# Fitting an antibody to a charged surface of Stard4

A surface rich in lysine and arginine poses an awkward chemical problem. Their charged tips are comfortable in water, so a binder that covers them must replace that water with suitable partners, while their long carbon stems offer somewhere to pack. This site on mouse StAR-related lipid transfer protein 4 (Stard4) mixed such residues with aspartates, small polar side chains and leucines, spread across a strand, a helix and nearby loops.

The binder was an antibody Fv, with residues numbered sequentially along each chain rather than by an antibody convention. All structures and outcomes were computed rather than measured, with each effect resting on a structure prediction model's rating of the interface.

Target sequence: ASISTKLQNTLIQYHSIKEDEWRVAKKVKDVTVWRKPSEEFNGYLYKAQGVMDDVVNNVIDHIRPGPWRLDWDRLMTSLDVLEHFEENCCVMRYTTAGQLLNIISPREFVDFSYTVGYEEGLLSCGVSVEWSETRPEFVRGYNHPCGWFCVPLKDSPSQSLLTGYIQTDLRGMIPQSAVDTAMASTLANFYSDLRKGLR

Starting design: VH: QVQLQESGPGLVKPSQTLSLTCTVSGYSISSGYYWGWIRQHPGKGLEWIGSIYHSGETYYNPSLKSLVTISADTSKNQFSLKLSSVTAADTAVYYCAREVDYYDTEGYMDVWGQGTTVTVSS VL: DIQMTQSPSSVSASVGDRVTITCKASQGINSYLAWYQQKPGKAPEPLIYAASYLQSGVPSRFSGSGSGTDFTLTISSLQPEDFATYYCQQSWETPYTFGQGTKLEIK

Backbone model:
Amino acid sequence: ASISTKLQNTLIQYHSIKEDEWRVAKKVKDVTVWRKPSEEFNGYLYKAQGVMDDVVNNVIDHIRPGPWRLDWDRLMTSLDVLEHFEENCCVMRYTTAGQLLNIISPREFVDFSYTVGYEEGLLSCGVSVEWSETRPEFVRGYNHPCGWFCVPLKDSPSQSLLTGYIQTDLRGMIPQSAVDTAMASTLANFYSDLRKGLR
Amino acid sequence: QVQLQESGPGLVKPSQTLSLTCTVSGYSISSGYYWGWIRQHPGKGLEWIGSIYHSGETYYNPSLKSLVTISADTSKNQFSLKLSSVTAADTAVYYCAREVDYYDTEGYMDVWGQGTTVTVSS
Amino acid sequence: DIQMTQSPSSVSASVGDRVTITCKASQGINSYLAWYQQKPGKAPEPLIYAASYLQSGVPSRFSGSGSGTDFTLTISSLQPEDFATYYCQQSWETPYTFGQGTKLEIK
């Protein structure tokens, strides 16, 4: 409960950061990705935004832990719910494929996940938690507070605006330029992959 | 061996709609990739027009967005370009191409059609 | 939009020469850079993807290098079939954009 409230408040704070603090990292296929230095670790907080041709509930249901995530997300290779607390929160463990021709080897993450109302839409957010079980085929990464805001598009109720905040410590020995490329490209691909999955 | 072939009229009058079709053989367009249109103006460089995924998701060059429509017909293994309200500035060789959609190597055109010349003239 | 600027606009060279063509992006594009070869009356043909990886079937005398904003295509020993126009293309952002071309002519 206190983790969920703190996490929610942190994401709302990120959603309030003034536009002039952000620097454009990538614009591709109707998605803009920005970044700014993270206050959580030696890395970047990324922001992404784009329009989805679906309603908020369906968009968020495809993002939050659930049966649809592995159908569309090319980066995610597995997803296990380790602990249930309520319908809107859990601890999940997921893994990712290698990236940049395996310069970034497969990762695993163990995250607390929390979904809650936000204005006329939803916020699905998360943060990594301690989990002692490790597996040798994966590097354990760490997601600092992250999440997805999804609200109806004002003049087009069949569409929604999806805004994400991501700050991932990939850990391990990776050149910083490879990390920067992977983060920007992953966020752009998230949108295109989700769009394919909603159809 | 994947092959792409453009077809359509070579002469179009100003203000009419340019309509081209690309027929794909050796690969099903419903199996992946984006499918794109690129044009080459006389004596000039190349300009990306737009791309489509077989499910209908499209992306267009913003300079052309209000004038262009790209569509796919998976039953015929074809995709098409319509460009409305053409002018002499739309005179070009038009190519269709397969756009790579591999994670980490996107937006590269790894197979091209032979091209079709379209002239916009009164 | 990202501008791609090639240098030189044309180059005259002899068979056997080493030729270098450069491409500069108006902003960082990481390694999202492709090279194409186009012979007169023909479609462009892929040569290099991801800045430095040879397309299947491309002779090893072709190589690509660079990241960020500055990229190079090198032909280590020019052959008669290499006389063509060469284009770079970025795919970091849409719209995808091409360089203006470099025409390679026989001396």

## Light-chain CDR-L3 at the target strand

The first variant changed heavy-chain T to Y at position 105, light-chain S to A at position 91 and light-chain W to Y at position 92. Only the tryptophan had made steady contacts, hydrogen-bonding to the backbone of target A25 and lying against K26, T181 and A184.

The variant was predicted to keep about the affinity of the starting design, which was retained. The pose shifted: light-chain Y92 lay along target V24 to K27, light-chain A91 made a backbone hydrogen bond to target K26, and heavy-chain Y105 reached target T181. Elsewhere, salt bridges appeared while packing was lost, so gains and losses may have cancelled.

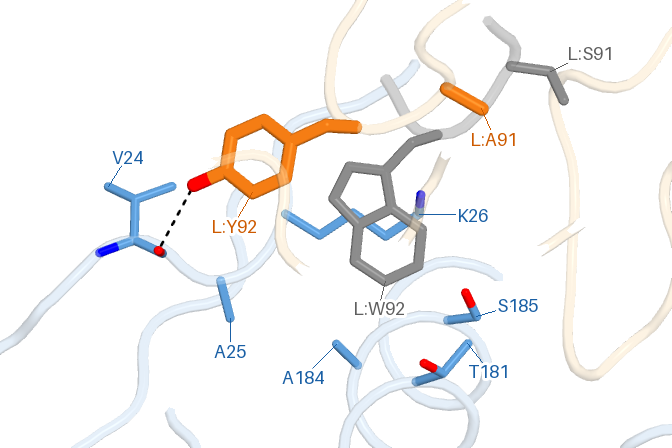
Light-chain W to Y at position 92 and S to A at position 91 are shown near target V24, A25, K26 and T181, with old side chains gray, new ones orange and target residues blue. Dashes in these pictures mark polar contacts in a single prediction; the description keeps to bonds found in a majority of the models.

## The heavy-chain loops at the target helix

The next variant changed heavy-chain E to N at position 57 and Y to E at position 102. The glutamate had rested against target R195, and the tyrosine had grazed target R74.

In predicted binding, the advantage went to the variant by a wide margin, and it became the best design so far. Heavy-chain N57 only brushed target R195 and K196, and heavy-chain E102 had no lasting partner. However, heavy-chain D101 gained a salt bridge to target R74 and heavy-chain Y103 a hydrogen bond to target D193, while heavy-chain Y59 lost its bond to target R195. The benefit may have been indirect, through the seating of the loops, and neither change could be credited alone.

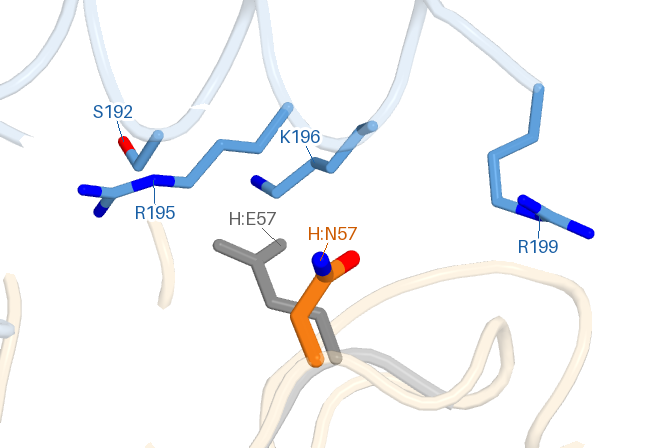
Heavy-chain E to N at position 57 is shown with target S192, R195, K196 and R199.

Heavy-chain E to S at position 106 replaced a side chain that had hydrogen-bonded to target N189. Predicted affinity stayed about the same, and the glutamate was kept. Serine made no steady contact, but heavy-chain Y103 traded its bond to target D193 for bonds to T186 and N189, perhaps compensating.

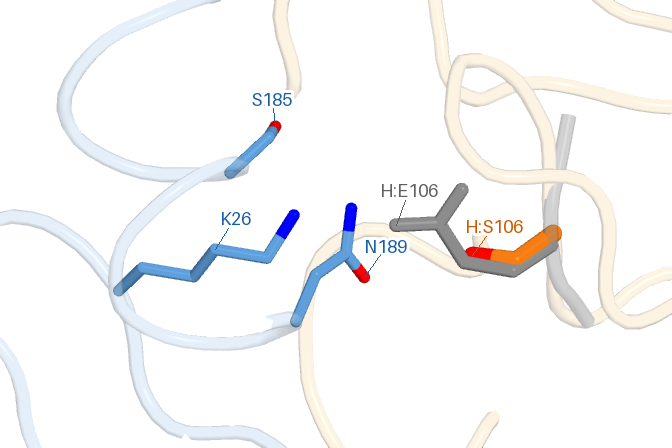
Heavy-chain E to S at position 106 is shown with target K26, S185 and N189.

## Light-chain CDR-L1 and the neighbouring loops

Light-chain N to W at position 30 came together with light-chain E to S at position 93. The asparagine had touched and hydrogen-bonded to target T181, while the glutamate had lain against target K27 and bonded to its backbone.

The pair slightly improved predicted binding and was carried forward. Light-chain W30 spread over target S177, D180 and T181, and light-chain S93 preserved the backbone bond, although light-chain Y32 lost its bond to target S185. A broad ring covering more of the helix was a plausible reason, but the serine could also have contributed.

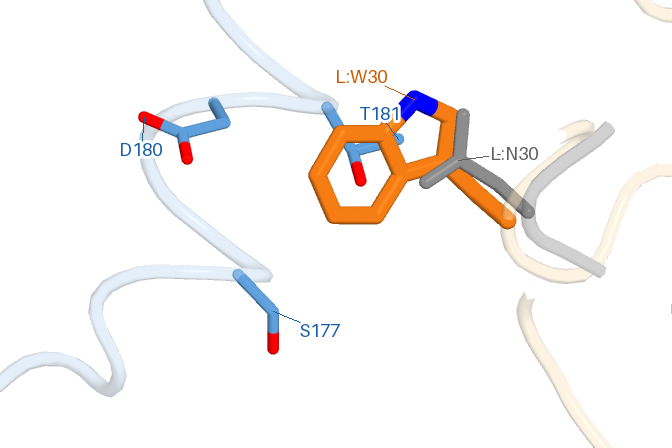
Light-chain N to W at position 30 is shown with target S177, D180 and T181.

The same light-chain sites then changed again, W to Y at position 30 and S to Y at position 93, replacing the ring on the helix and the serine bonded to target K27. The modelled interface was likely equal to that of the best design so far, which stood. Light-chain Y30 covered target D180 and T181 but not S177, and light-chain Y93 leaned on target K26 and K27. Packing against lysines may have offset the lost backbone bond.

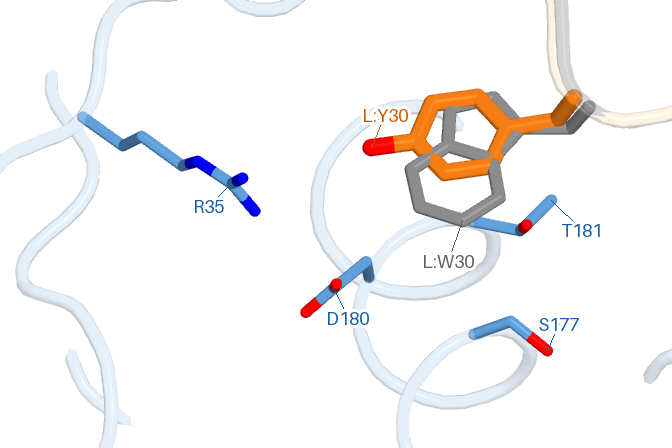
Light-chain W to Y at position 30 is shown with target R35, S177, D180 and T181.

Heavy-chain T to I at position 105 altered a residue with no regular target partner. The variant was expected to hold roughly the same affinity and was not adopted. Isoleucine found no partner either, so its extra hydrophobic surface presumably went unused.

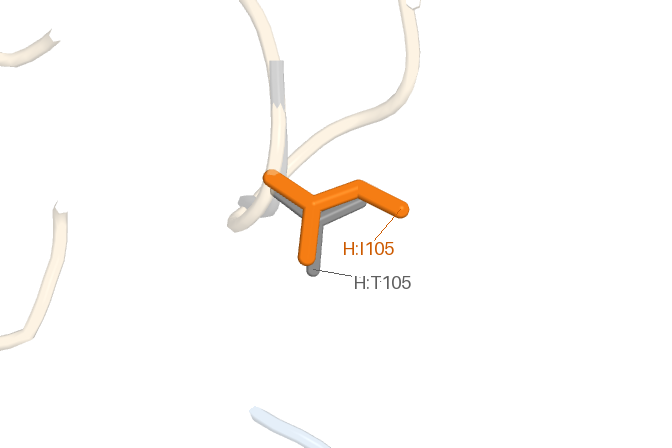
Heavy-chain T to I at position 105 is shown, with no target residue near enough to draw.

Light-chain W to Y at position 30 was then made alone, where tryptophan had covered target S177, D180 and T181. Against the best design so far, predicted binding was a tie, and tryptophan stayed. Tyrosine again covered the latter two residues, suggesting that reaching target S177 mattered little.

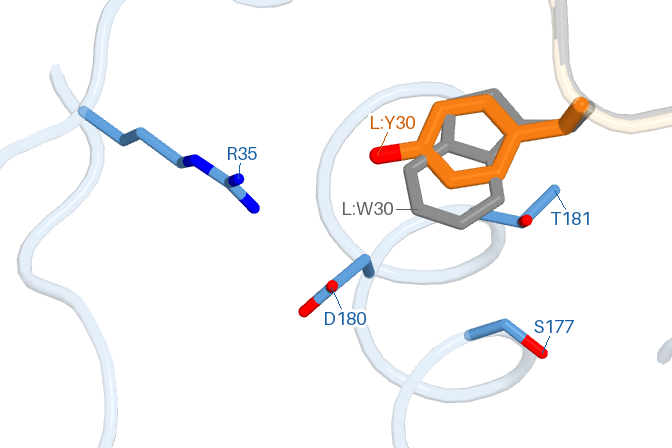
Light-chain W to Y at position 30 appears beside target R35, S177, D180 and T181.

Another variant paired light-chain K to R at position 24 with W to Y at position 30. The lysine had made no steady contact, while the tryptophan had lain on the helix. Predicted affinity remained level, and the variant was set aside. Tyrosine packed as before, and arginine preserved the positive charge without engaging the target, which probably explained the lack of effect.

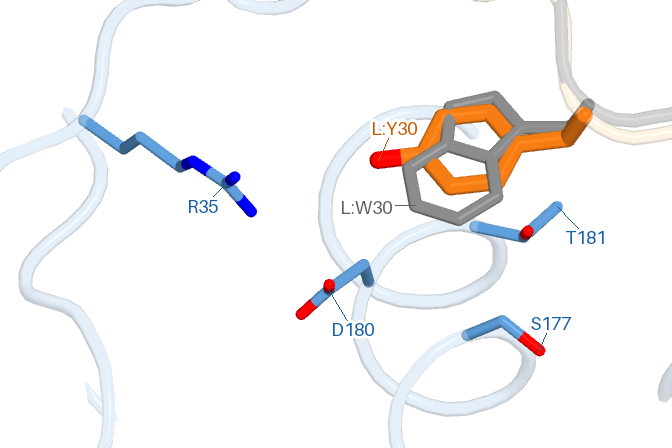
Target R35, S177, D180 and T181 are drawn around light-chain W to Y at position 30.

The following variant combined light-chain K to R at position 24, G to D at position 28 and W to Y at position 30. Of the old residues, only tryptophan had consistently touched the target, at S177, D180 and T181.

This combination slightly improved modelled binding and became the best design so far. Light-chain Y30 sat on target D180 and T181, and heavy-chain S55 gained packing and a backbone hydrogen bond with target R199. Only light-chain D28 distinguished this variant from the previous one, which pointed to it as the source of the small gain. Like the arginine, it had no steady contact, so any effect on loop shape or long-range attraction remained conjecture.

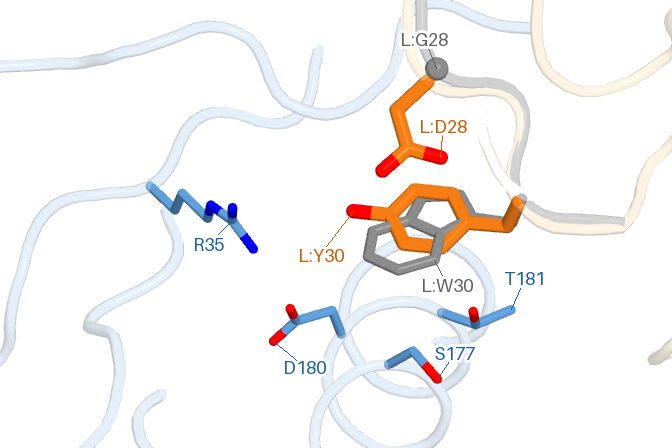
Light-chain W to Y at position 30 and G to D at position 28 are shown with target R35, S177, D180 and T181.

## The target strand and leucine loop

Light-chain T to W at position 94 replaced a residue fitted closely to the strand. Threonine had paired backbone to backbone with target K27, nestled against V28 and hydrogen-bonded to the backbone of K29.

The computed interface was far worse than that of the best design so far, and threonine was retained. No reliable pose emerged, so the new contacts were unknown. The bulky ring probably could not fit where threonine had, and it lacked threonine's hydroxyl.

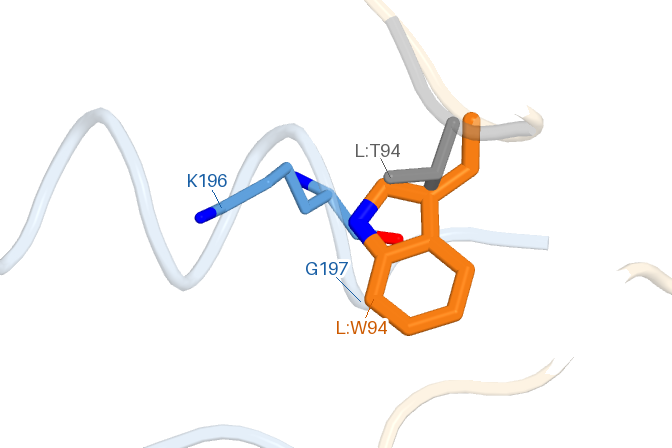
Light-chain T to W at position 94 is shown with target K196 and G197, with the old binder overlaid on the new pose.

Next came heavy-chain T to V at position 105, with light-chain Y to T at position 53 and S to Y at position 93. The old threonine had lacked a partner, the tyrosine had touched target L101, and the serine had bonded to the backbone of target K27.

The variant was predicted to retain similar affinity and was not carried forward. Neither heavy-chain V105 nor light-chain T53 engaged the target, and heavy-chain S55 let go of target R199. Light-chain Y93 rested on target K26 and K27, and heavy-chain E106 formed a salt bridge with target K26, possibly balancing the losses.

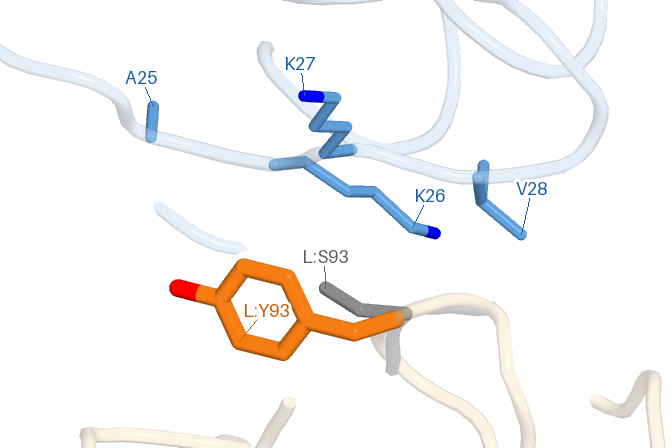
Light-chain S to Y at position 93 is shown with target A25, K26, K27 and V28.

A related variant used heavy-chain T to I at position 105, again with light-chain Y to T at position 53 and S to Y at position 93. The same contacts with target L101 and K27 were at stake. Predicted binding was another tie, leaving the best design so far in place. Of the new residues, only light-chain Y93 touched the target, again at K26 and K27. The contact with target L101 thus seemed dispensable, at least alongside these changes.

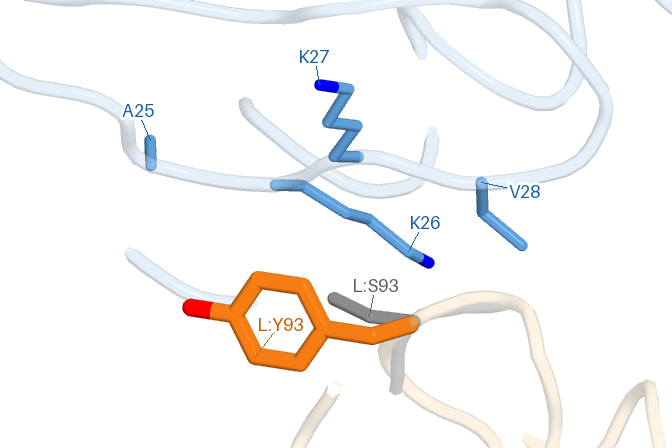
Target A25, K26, K27 and V28 are drawn beside light-chain S to Y at position 93.

## Light-chain CDR-L1 at target D180 and T181

Light-chain D to G at position 28 and Y to N at position 30 restored the starting residues there. The aspartate had made no steady contact, whereas the tyrosine had covered target D180 and T181.

Predicted affinity went down slightly, and neither change was kept. Light-chain N30 touched and hydrogen-bonded to target T181 but left D180 uncovered. Reduced packing may have mattered, although losing the aspartate could have explained the small drop by itself.

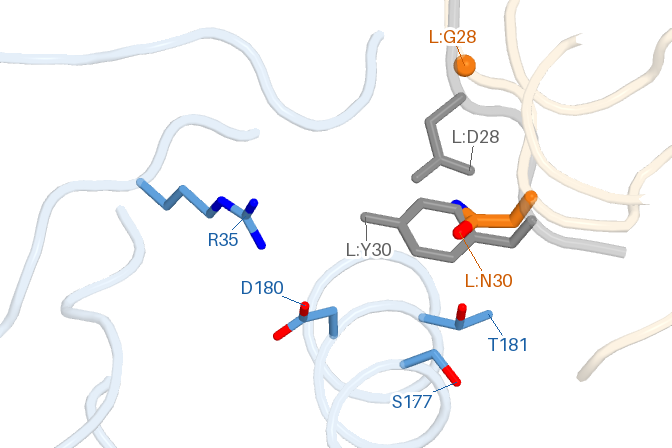
Light-chain Y to N at position 30 and D to G at position 28 are shown with target R35, S177, D180 and T181.

Light-chain Y to E at position 30 exchanged the ring on target D180 and T181 for a carboxylate. This greatly impaired predicted binding, so tyrosine stayed. Glutamate still touched and hydrogen-bonded to target T181, while heavy-chain contacts rearranged, with losses at target K196 and R199. Because neutral asparagine had made the same local contacts without so large a penalty, repulsion from target D180 was the likeliest explanation.

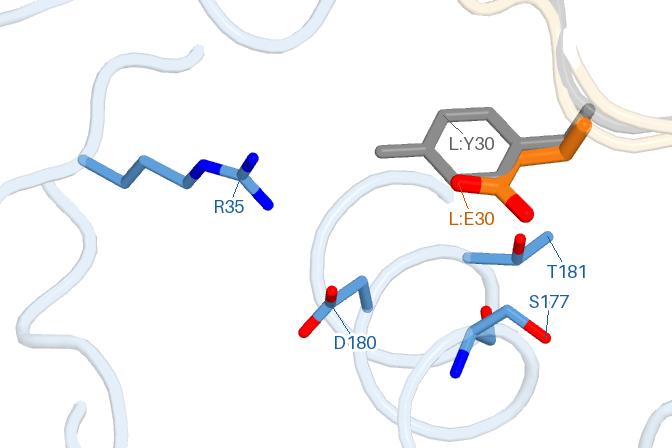
Light-chain Y to E at position 30 is shown with target R35, S177, D180 and T181.

## The whole interface

The overall best design carried heavy-chain E to N at position 57 and Y to E at position 102. Its light-chain changes were K to R at position 24, G to D at position 28, N to Y at position 30 and E to S at position 93. It was predicted to bind far better than the start, with a confidently modelled interface.

Final design: VH: QVQLQESGPGLVKPSQTLSLTCTVSGYSISSGYYWGWIRQHPGKGLEWIGSIYHSGNTYYNPSLKSLVTISADTSKNQFSLKLSSVTAADTAVYYCAREVDEYDTEGYMDVWGQGTTVTVSS VL: DIQMTQSPSSVSASVGDRVTITCRASQDIYSYLAWYQQKPGKAPEPLIYAASYLQSGVPSRFSGSGSGTDFTLTISSLQPEDFATYYCQQSWSTPYTFGQGTKLEIK

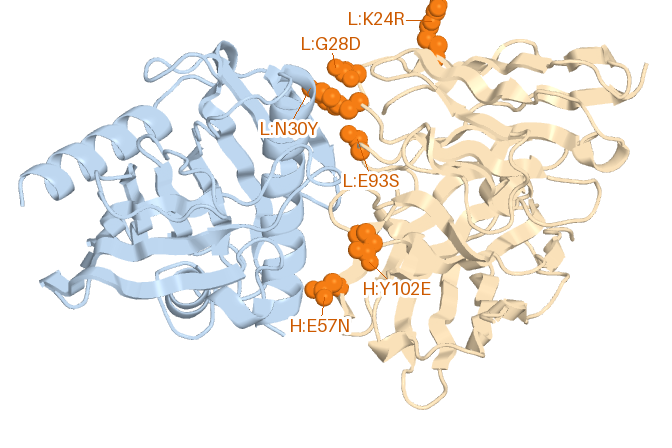
The final complex is shown with the target pale blue, the binder pale orange and side chains that differ from the start as orange spheres.

The predictions favored a binder that met the target's basic residues with carboxylates and aromatic rings. Heavy-chain E99 paired with target K29, and heavy-chain D101 with target R74 and K196, while heavy-chain Y34, Y53, Y59 and Y103 packed against those same residues. None of these positions was varied, so their importance was inferred from structure. The largest gain came jointly from heavy-chain N57 and E102.

On the light-chain side, the predictions favored small, hydrogen-bonding T94 against the strand, an aromatic residue at position 92, and tyrosine or tryptophan at position 30, with modest help from D28. Heavy-chain positions 105 and 106 and light-chain positions 53 and 93 tolerated the alternatives tried. The choices to avoid were a bulky ring at light-chain position 94 and a negative charge at light-chain position 30, beside target D180.